Interface edits in a nanobody directed at an Acinetobacter GrpB family protein

The target was a GrpB family protein from an unclassified Acinetobacter.

Target sequence: MKFFPASAYQDELKILFNECEKKIIRLLPNARVEHIGSSAIPNAYSKGDLDILVCIPEKEFKKSINLLKKLNFREKSNTLRTNDLCMLEAINSEKDIAFQVITEDSLYLNFLTFRDILISSPHLVDQYNQLKIDCIGFEEDDYRKVKASFIEEILYKNIS

Starting nanobody sequence: QVQLQESGGGLVQAGGSLRLSCAASRSISNFISINWYRQPPGMQRELVATIDYRGSTDYADSVKGRFTISRDRARNTVYLQMNSLKPEDTGVYYCNAESHYGADDFVLEYWGQGTQVTVSS

A model of the two together, with the target as the first chain:
């Protein structure tokens, strides 16, 4: 696992996000589109990937996923998939771009809650960055477990 | 970390009923699913019933119509009502939770210690 400081990637990813947002909204005008993940959090260390939340009405979930795949995206293997969550990844892209496709009023709105907590809490960003440094050399699933545990604790403490 | 504690097991005659409880140390509202598994004597653990965060349930064919999974969010507890029990329902019953607070792509999994159910003929 290798992580970069925000200055190395965040400006470029903001431009890329704006480009992706325009394409998504043109295809899905009723979608809520948000920049999420580490790259949306000031001063966060990141692998330099772009995560985009695409929140859509439940009735349009399956259809919207199929439309988003036409942007040269495929369903990401080895990730959680539910009736309220589907993760898509860009095919043959220079940057790693992922869509977190969720339904309205689902548990997965917590992607935004976590982002907003860290934006407002620089000491939590410092802890998150240290966690990533401590995971250098980890296998990806071991890092994902450590990351998931951190996210769970932050949300537990901040969601009554 | 999340801790799960099962209770309600015991010895019961065939045709009887038991209700198992699984108490969670944290709110169950953010678990993707809470599941009951069982391990019959000398056999592998098998899924019995599941309830997801929206309240949707599913059951193994062998228990459909006899077992009902339910939850009490205020008590952070999931129940397995077991009716019309048969000797083949004998085993250790485990509570399992798939914890995911909805902000990641990785699912944390938690297990209880198990509770023994013995159905005599």
């Amino acid at each position: 696992m290798k992580f970069f400081p925000a200055s190395a990637y965040q400006d470029e990813l903001k431009i890329l996000f704006n480009e992706c947002e325009k394409k998504i909204i043109r295809l899905l005008p009723n979608a809520r589109v948000e920049h999420i993940g580490s790259s949306a959090i000031p001063n966060a260390y990141s692998k330099g990937d772009l995560d985009i939340l695409v929140c859509i009405p439940e009735k349009e979930f399956k259809k919207s996923i199929n439309l988003l795949k036409k942007l040269n995206f495929r369903e990401k293997s080895n990730t959680l998939r539910t009736n309220d969550l589907c993760m898509l990844e860009a095919i043959n892209s220079e940057k790693d771009i992922a869509f977190q496709v969720i339904t309205e009023d689902s548990l997965y709105l917590n992607f935004l809650t976590f982002r907003d907590i860290l934006i407002s809490s620089p000491h939590l960003v410092d802890q998150y960055n240290q966690l990533k440094i401590d995971c250098i050399g980890f296998e990806e699933d071991d890092y994902r477990k450590v990351k998931a545990s951190f996210i769970e604790e932050i949300l537990y403490k901040n969601i009554s | 970390q999340v801790q799960l504690q099962e209770s309600g097991g015991g010895l019961v005659q065939a045709g009887g009923s038991l209700r198992l409880s699984c108490a969670a140390s944290r709110s169950i509202s953010n678990f993707i699913s809470i599941n009951w598994y069982r391990q019959p004597p000398g056999m592998q653990r098998e899924l019995v019933a599941t309830i997801d965060y929206r309240g949707s349930t599913d059951y193994a064919d062998s228990v459909k119509g006899r077992f009902t999974i339910s939850r009490d969010r205020a008590r952070n507890t999931v129940y397995l009502q077991m009716n019309s029990l048969k000797p083949e329902d004998t085993g250790v019953y485990y509570c399992n939770a798939e914890s995911h607070y909805g902000a990641d792509d990785f699912v944390l999994e938690y297990w209880g210690q198990g509770t023994q159910v013995t159905v005599s003929s």

The site spanned a largely helical stretch of the target from Arg144 to Tyr156, a patch around Leu107 and Tyr108, and loop and strand residues including Thr79, Leu80 and Asp84. The binder met it with its three variable loops, CDR1, CDR2 and CDR3. Residues are numbered sequentially along each chain, without an antibody scheme. All structures and effects on binding were computed, and none was measured experimentally. Each design was made from, and compared with, the best one so far, called the baseline.

1. Arg26→Tyr, in CDR1, was computed to be strongly unfavorable. The arginine had rested against target Tyr156. With tyrosine, the binder could not be placed reliably, so there were no new contacts to explain the result, and the starting design remained the baseline.

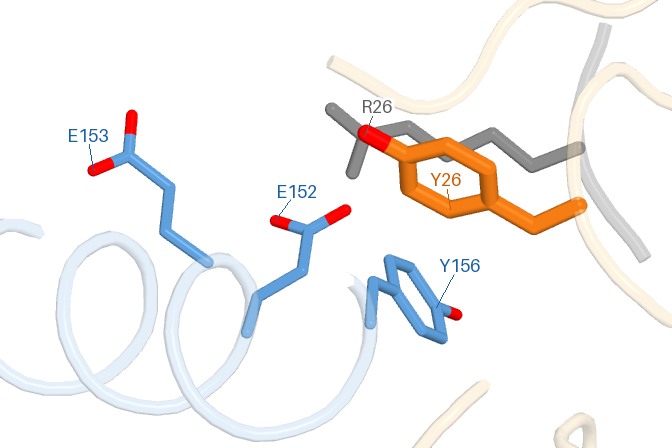
Arg26→Tyr near target Glu152, Glu153 and Tyr156, with the old side chain gray, the new one orange and target residues blue. These views use one predicted model apiece and draw its polar contacts as dashes; only those that persist from model to model count as bonds in the text.

2. Leu108→Glu, in CDR3, was also computed to be strongly unfavorable and was discarded. The leucine had packed against target Ala148 and Glu152. No dependable model of the new complex emerged, although repulsion between the added carboxylate and Glu152 was a plausible cause.

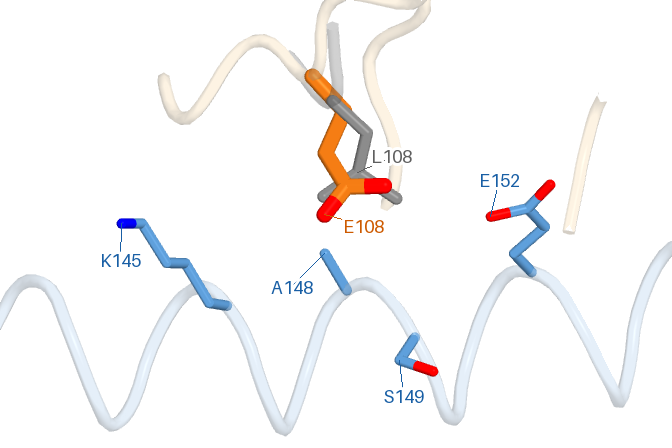
Leu108→Glu beside target Lys145, Ala148, Ser149 and Glu152.

3. Arg54→Lys in CDR2, with Ala103→Pro and Leu108→Lys in CDR3, was computed to be favorable, and all three edits entered the baseline. Lys54 preserved the salt bridge to target Asp84. Ala103 had only grazed target Phe111, whereas the more rigid proline lay against target Met87. Lys108 replaced the leucine's packing with a salt bridge to target Glu152. Taken with design 2, this suggested a preference for positive charge at position 108, but no edit could be credited alone.

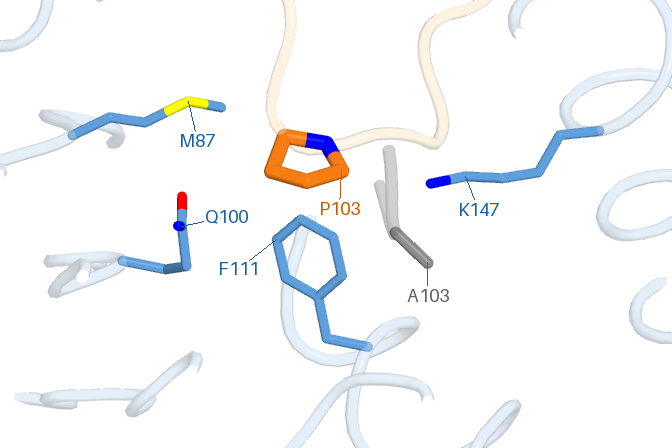
Ala103→Pro among target Met87, Gln100, Phe111 and Lys147, with the old binder superimposed on the new pose.

4. Combining Ser27→Thr in CDR1 with Asp104→Glu and Lys108→Thr in CDR3 was computed to be unfavorable, and the baseline stood. Position 27 lost its backbone hydrogen bond to target Tyr156, and the longer acid at 104 switched its salt bridge from target Arg144 to Lys147. Thr108 touched target Ala148 but had no charge to pair with Glu152. Any of these changes could have contributed.

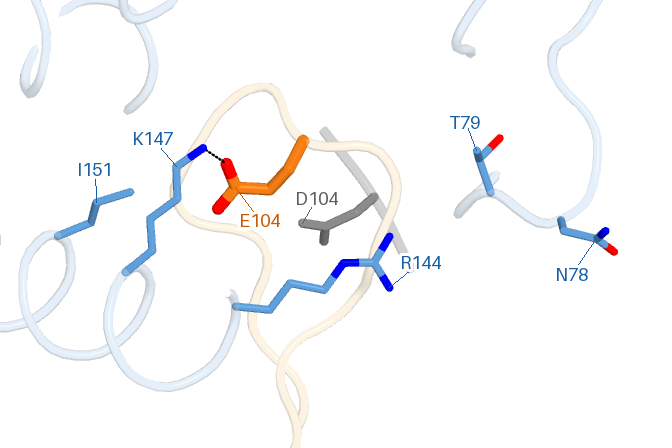
Asp104→Glu with target Asn78, Thr79, Arg144 and Lys147.

5. For Asp105→Tyr, in CDR3, the computed effect was strongly unfavorable, and the edit was dropped. Tyrosine still packed against target Asn78 and Thr79 but gave up the aspartate's salt bridge to target Arg144. Charge therefore seemed more valuable here than bulk.

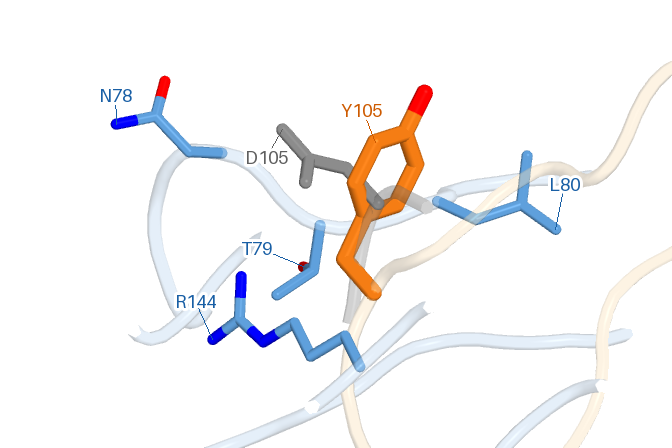
Asp105→Tyr beside target Asn78, Thr79, Leu80 and Arg144.

6. At the same position, Asp105→Pro was computed to be unfavorable and was not kept. Proline lay against target Thr79 and Arg144 without forming the salt bridge. New ion pairs elsewhere, from binder Lys54 to target Glu58 and from binder Asp104 to target Lys147, apparently failed to compensate.

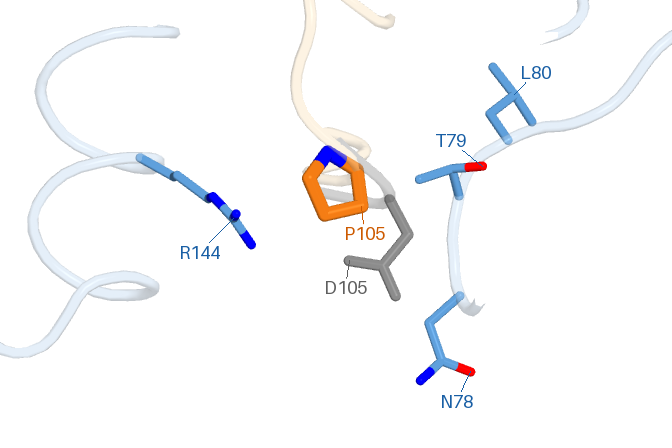
Asp105→Pro beside target Asn78, Thr79, Leu80 and Arg144.

7. The CDR3 edits Asp104→Glu, Asp105→His and Tyr110→Ser were together computed to be strongly unfavorable, leaving the baseline unchanged. Glu104 again paired with target Lys147. His105 formed hydrogen bonds to target Arg144 and the Asn78 backbone, but neither position now offered Arg144 a salt bridge. The short Ser110 lost the tyrosine's hydrogen bond to target Glu152. These costs could not be separated.

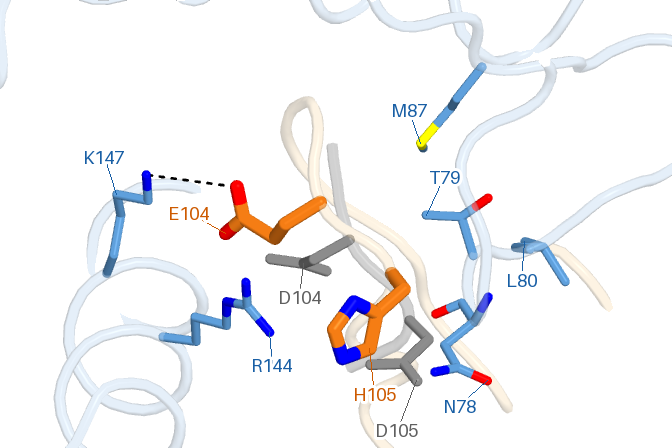
Asp105→His and Asp104→Glu near target Asn78, Thr79, Arg144 and Lys147.

8. Ile32→Phe, in CDR1, was computed to be highly unfavorable and was set aside. Isoleucine had contacted target Leu107, whereas the ring met Thr82 and Tyr108. Binder Val2 and Ser27 also lost their contacts with target Tyr156, suggesting that the larger side chain displaced the surrounding structure.

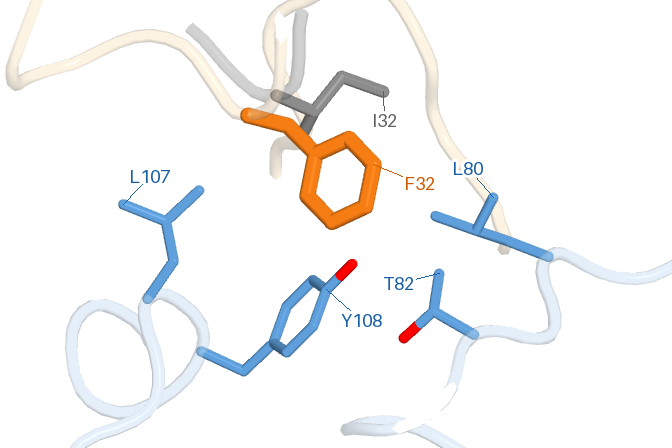
Ile32→Phe among target Leu80, Thr82, Leu107 and Tyr108.

9. In CDR2, Tyr53→Lys was computed to be strongly unfavorable, so tyrosine stayed. It had packed against target Asp84 and Leu107 while hydrogen bonding to Asp84 and the Leu107 backbone. The lysine design yielded no trustworthy placement. A flexible cation probably could not replace the ring and hydroxyl, even beside an acid.

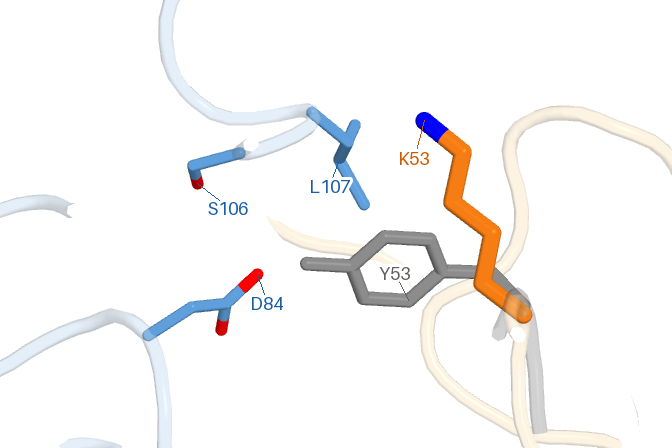
Tyr53→Lys near target Asp84, Ser106 and Leu107.

10. A design carrying Tyr101→Asn, Pro103→Arg and Asp105→Thr in CDR3 was computed to be strongly unfavorable and was discarded. Tyr101 had covered target Ala148, Ile151, Glu152 and Leu155, a surface that asparagine scarcely reached. Arg103 exchanged packing on target Met87 for salt bridges to Asp49 and Asp51, but came near the like charge of target Lys76. Thr105 made no lasting contact. The losses seemingly outweighed the new ion pairs.

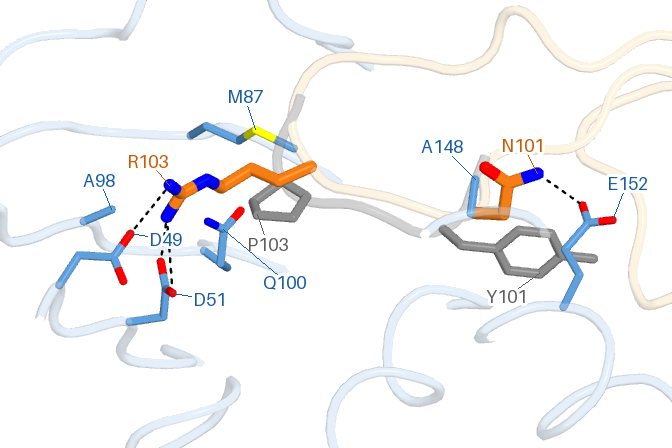
Pro103→Arg and Tyr101→Asn with target Asp49, Asp51, Met87, Ala148 and Glu152.

11. On its own, Asp104→Gln was computed to be strongly unfavorable, and the aspartate was retained. The neutral amide packed against target Met87 and Arg144 but lost the salt bridge to Arg144, pointing to a need for negative charge here too. Binder Arg26 also lost its pairing with target Glu153.

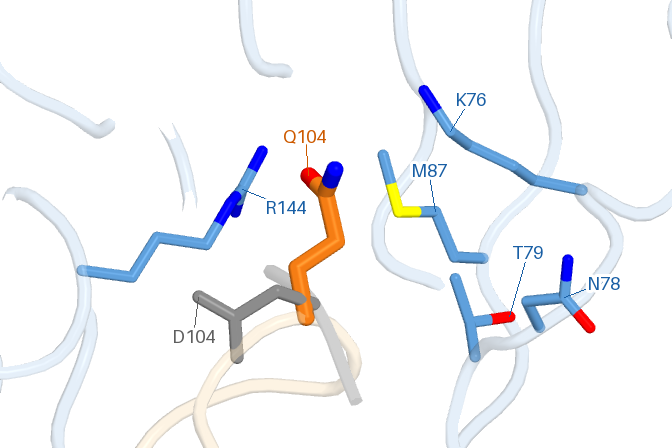
Asp104→Gln near target Lys76, Asn78, Thr79, Met87 and Arg144.

12. Asn30→Asp in CDR1, with Asp105→Val and Phe106→Tyr in CDR3, was computed to be highly unfavorable, and the baseline held. Asp30 leaned on target Tyr156, which asparagine had only brushed, and Tyr106 kept the phenylalanine's contacts. Val105 packed against target Thr79, Leu80 and Met87 but forfeited the salt bridge to Arg144, a likely cost given designs 5 and 6.

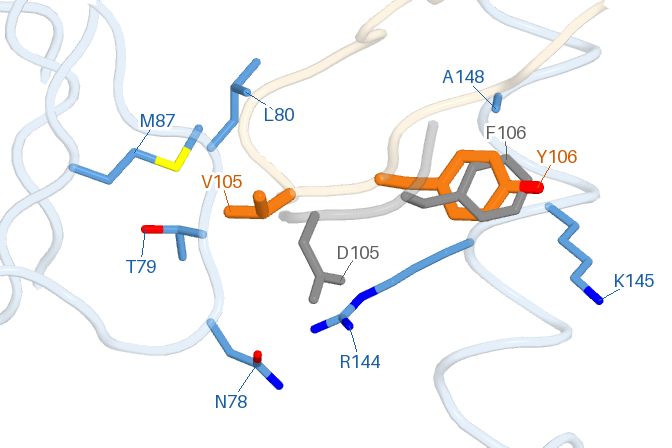
Asp105→Val and Phe106→Tyr with target Thr79, Leu80, Met87, Arg144, Lys145 and Ala148.

13. Phe106→Tyr alone was computed to be favorable and joined the baseline. Both rings lay on target Arg144, Lys145 and Ala148, so local contacts did not explain the gain, although a hydroxyl may suit these polar surroundings. Elsewhere, binder Asn30 gained a hydrogen bond to target Asn110, and binder Pro103 reached target Phe111. The accompanying edits had probably masked this benefit in design 12.

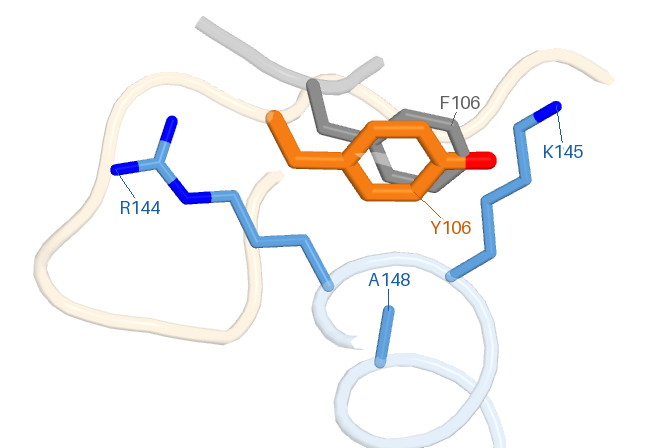
Phe106→Tyr against target Arg144, Lys145 and Ala148.

14. In CDR1, Asn30→Leu was computed to be favorable and was carried forward. Leucine surrendered the hydrogen bond to target Asn110, kept contact with Tyr156 and added Leu155. Covering this nonpolar helical surface was probably worth more than a hydrogen bond formed in competition with water.

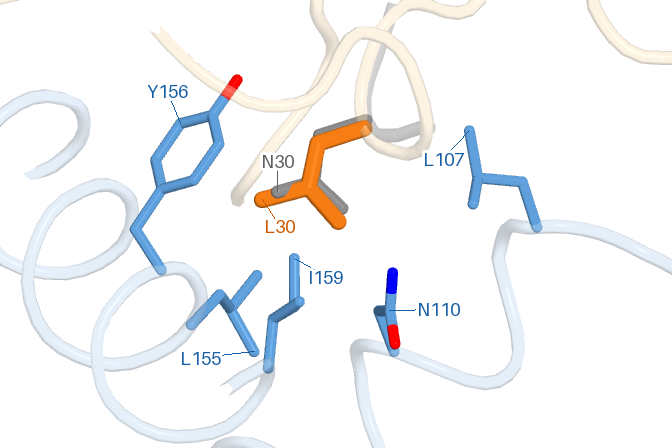
Asn30→Leu among target Leu107, Asn110, Leu155, Tyr156 and Ile159.

15. Repeated on this baseline, Arg26→Tyr was computed to be strongly unfavorable and was again dropped. The ring packed against target Glu152 and Tyr156, but the arginine's salt bridge to Glu153 disappeared, as did the backbone hydrogen bond between binder Ser27 and Tyr156. As in design 1, an aromatic ring appeared a poor substitute for the long, charged side chain.

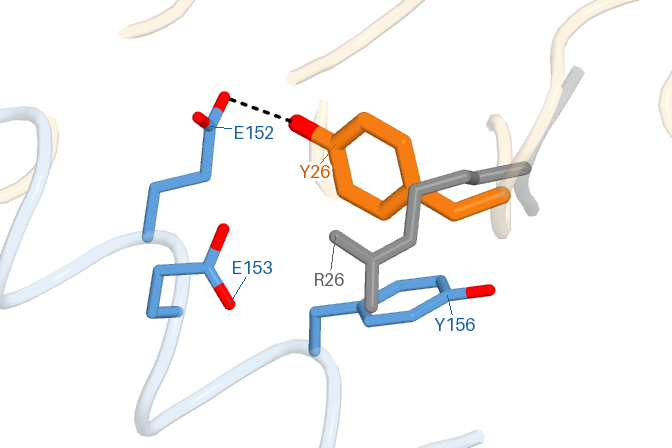
Arg26→Tyr beside target Glu152, Glu153 and Tyr156.

16. Phe31→Ile in CDR1, with Pro103→Ile and Asp105→Phe in CDR3, was computed to be strongly unfavorable and was not adopted. Position 31 remained at the margin of the interface. Ile103 kept the proline's contacts with target Asp51, Gln100 and Phe111 but lost Ile36. Phe105 left target Thr79 and Arg144 for Leu80 and Leu85, again making the lost salt bridge a plausible contributor.

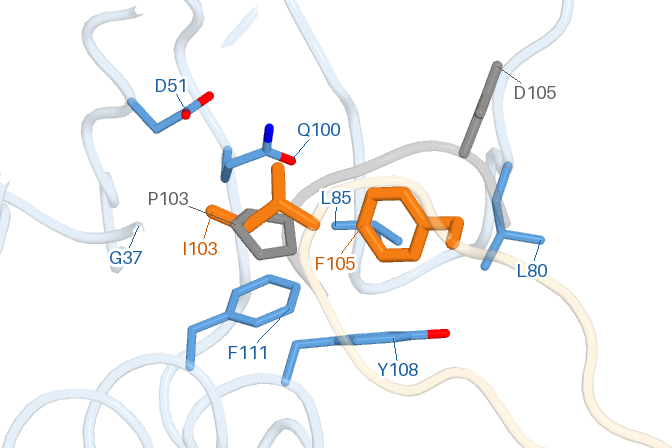
Pro103→Ile and Asp105→Phe with target Asp51, Leu80, Leu85, Gln100 and Phe111.

Design 14 was the best overall, carrying Asn30→Leu, Arg54→Lys, Ala103→Pro, Phe106→Tyr and Leu108→Lys. It was computed to be far more favorable than the start, and its interface was predicted with confidence.

Final sequence: QVQLQESGGGLVQAGGSLRLSCAASRSISLFISINWYRQPPGMQRELVATIDYKGSTDYADSVKGRFTISRDRARNTVYLQMNSLKPEDTGVYYCNAESHYGPDDYVKEYWGQGTQVTVSS

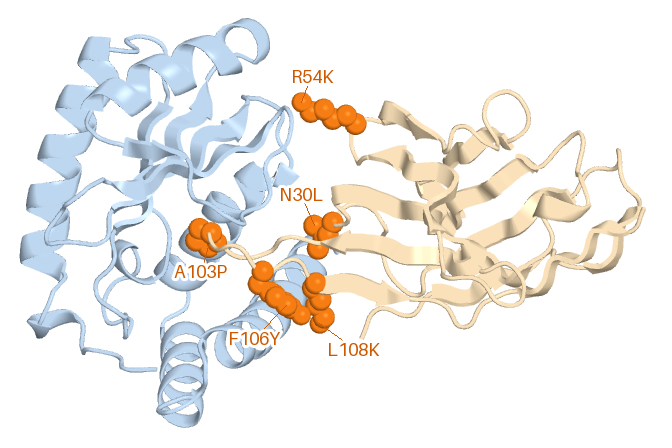
The final complex, with the target pale blue, the binder pale orange and side chains differing from the start as orange spheres.

Against this target, the predictions favored a binder that matched the charges along the helical stretch. Binder Asp104 and Asp105 faced target Lys147 and Arg144, while binder Lys108 and Arg26 faced Glu152 and Glu153. They also favored packing along that stretch, with tyrosine at 106 and leucine at 30, accompanied by Tyr101 and Tyr110. Across the site, binder Tyr53 and Lys54 engaged target Asp84, and Pro103 sat against target Ile36 and Phe111. Support for the residues at 54, 101, 103 and 110, and for lysine at 108, came only from combined edits. The predictions argued against removing either acid at 104 or 105, placing an acid at 108, introducing an aromatic ring at 26 or 32, or trading Tyr53 for lysine.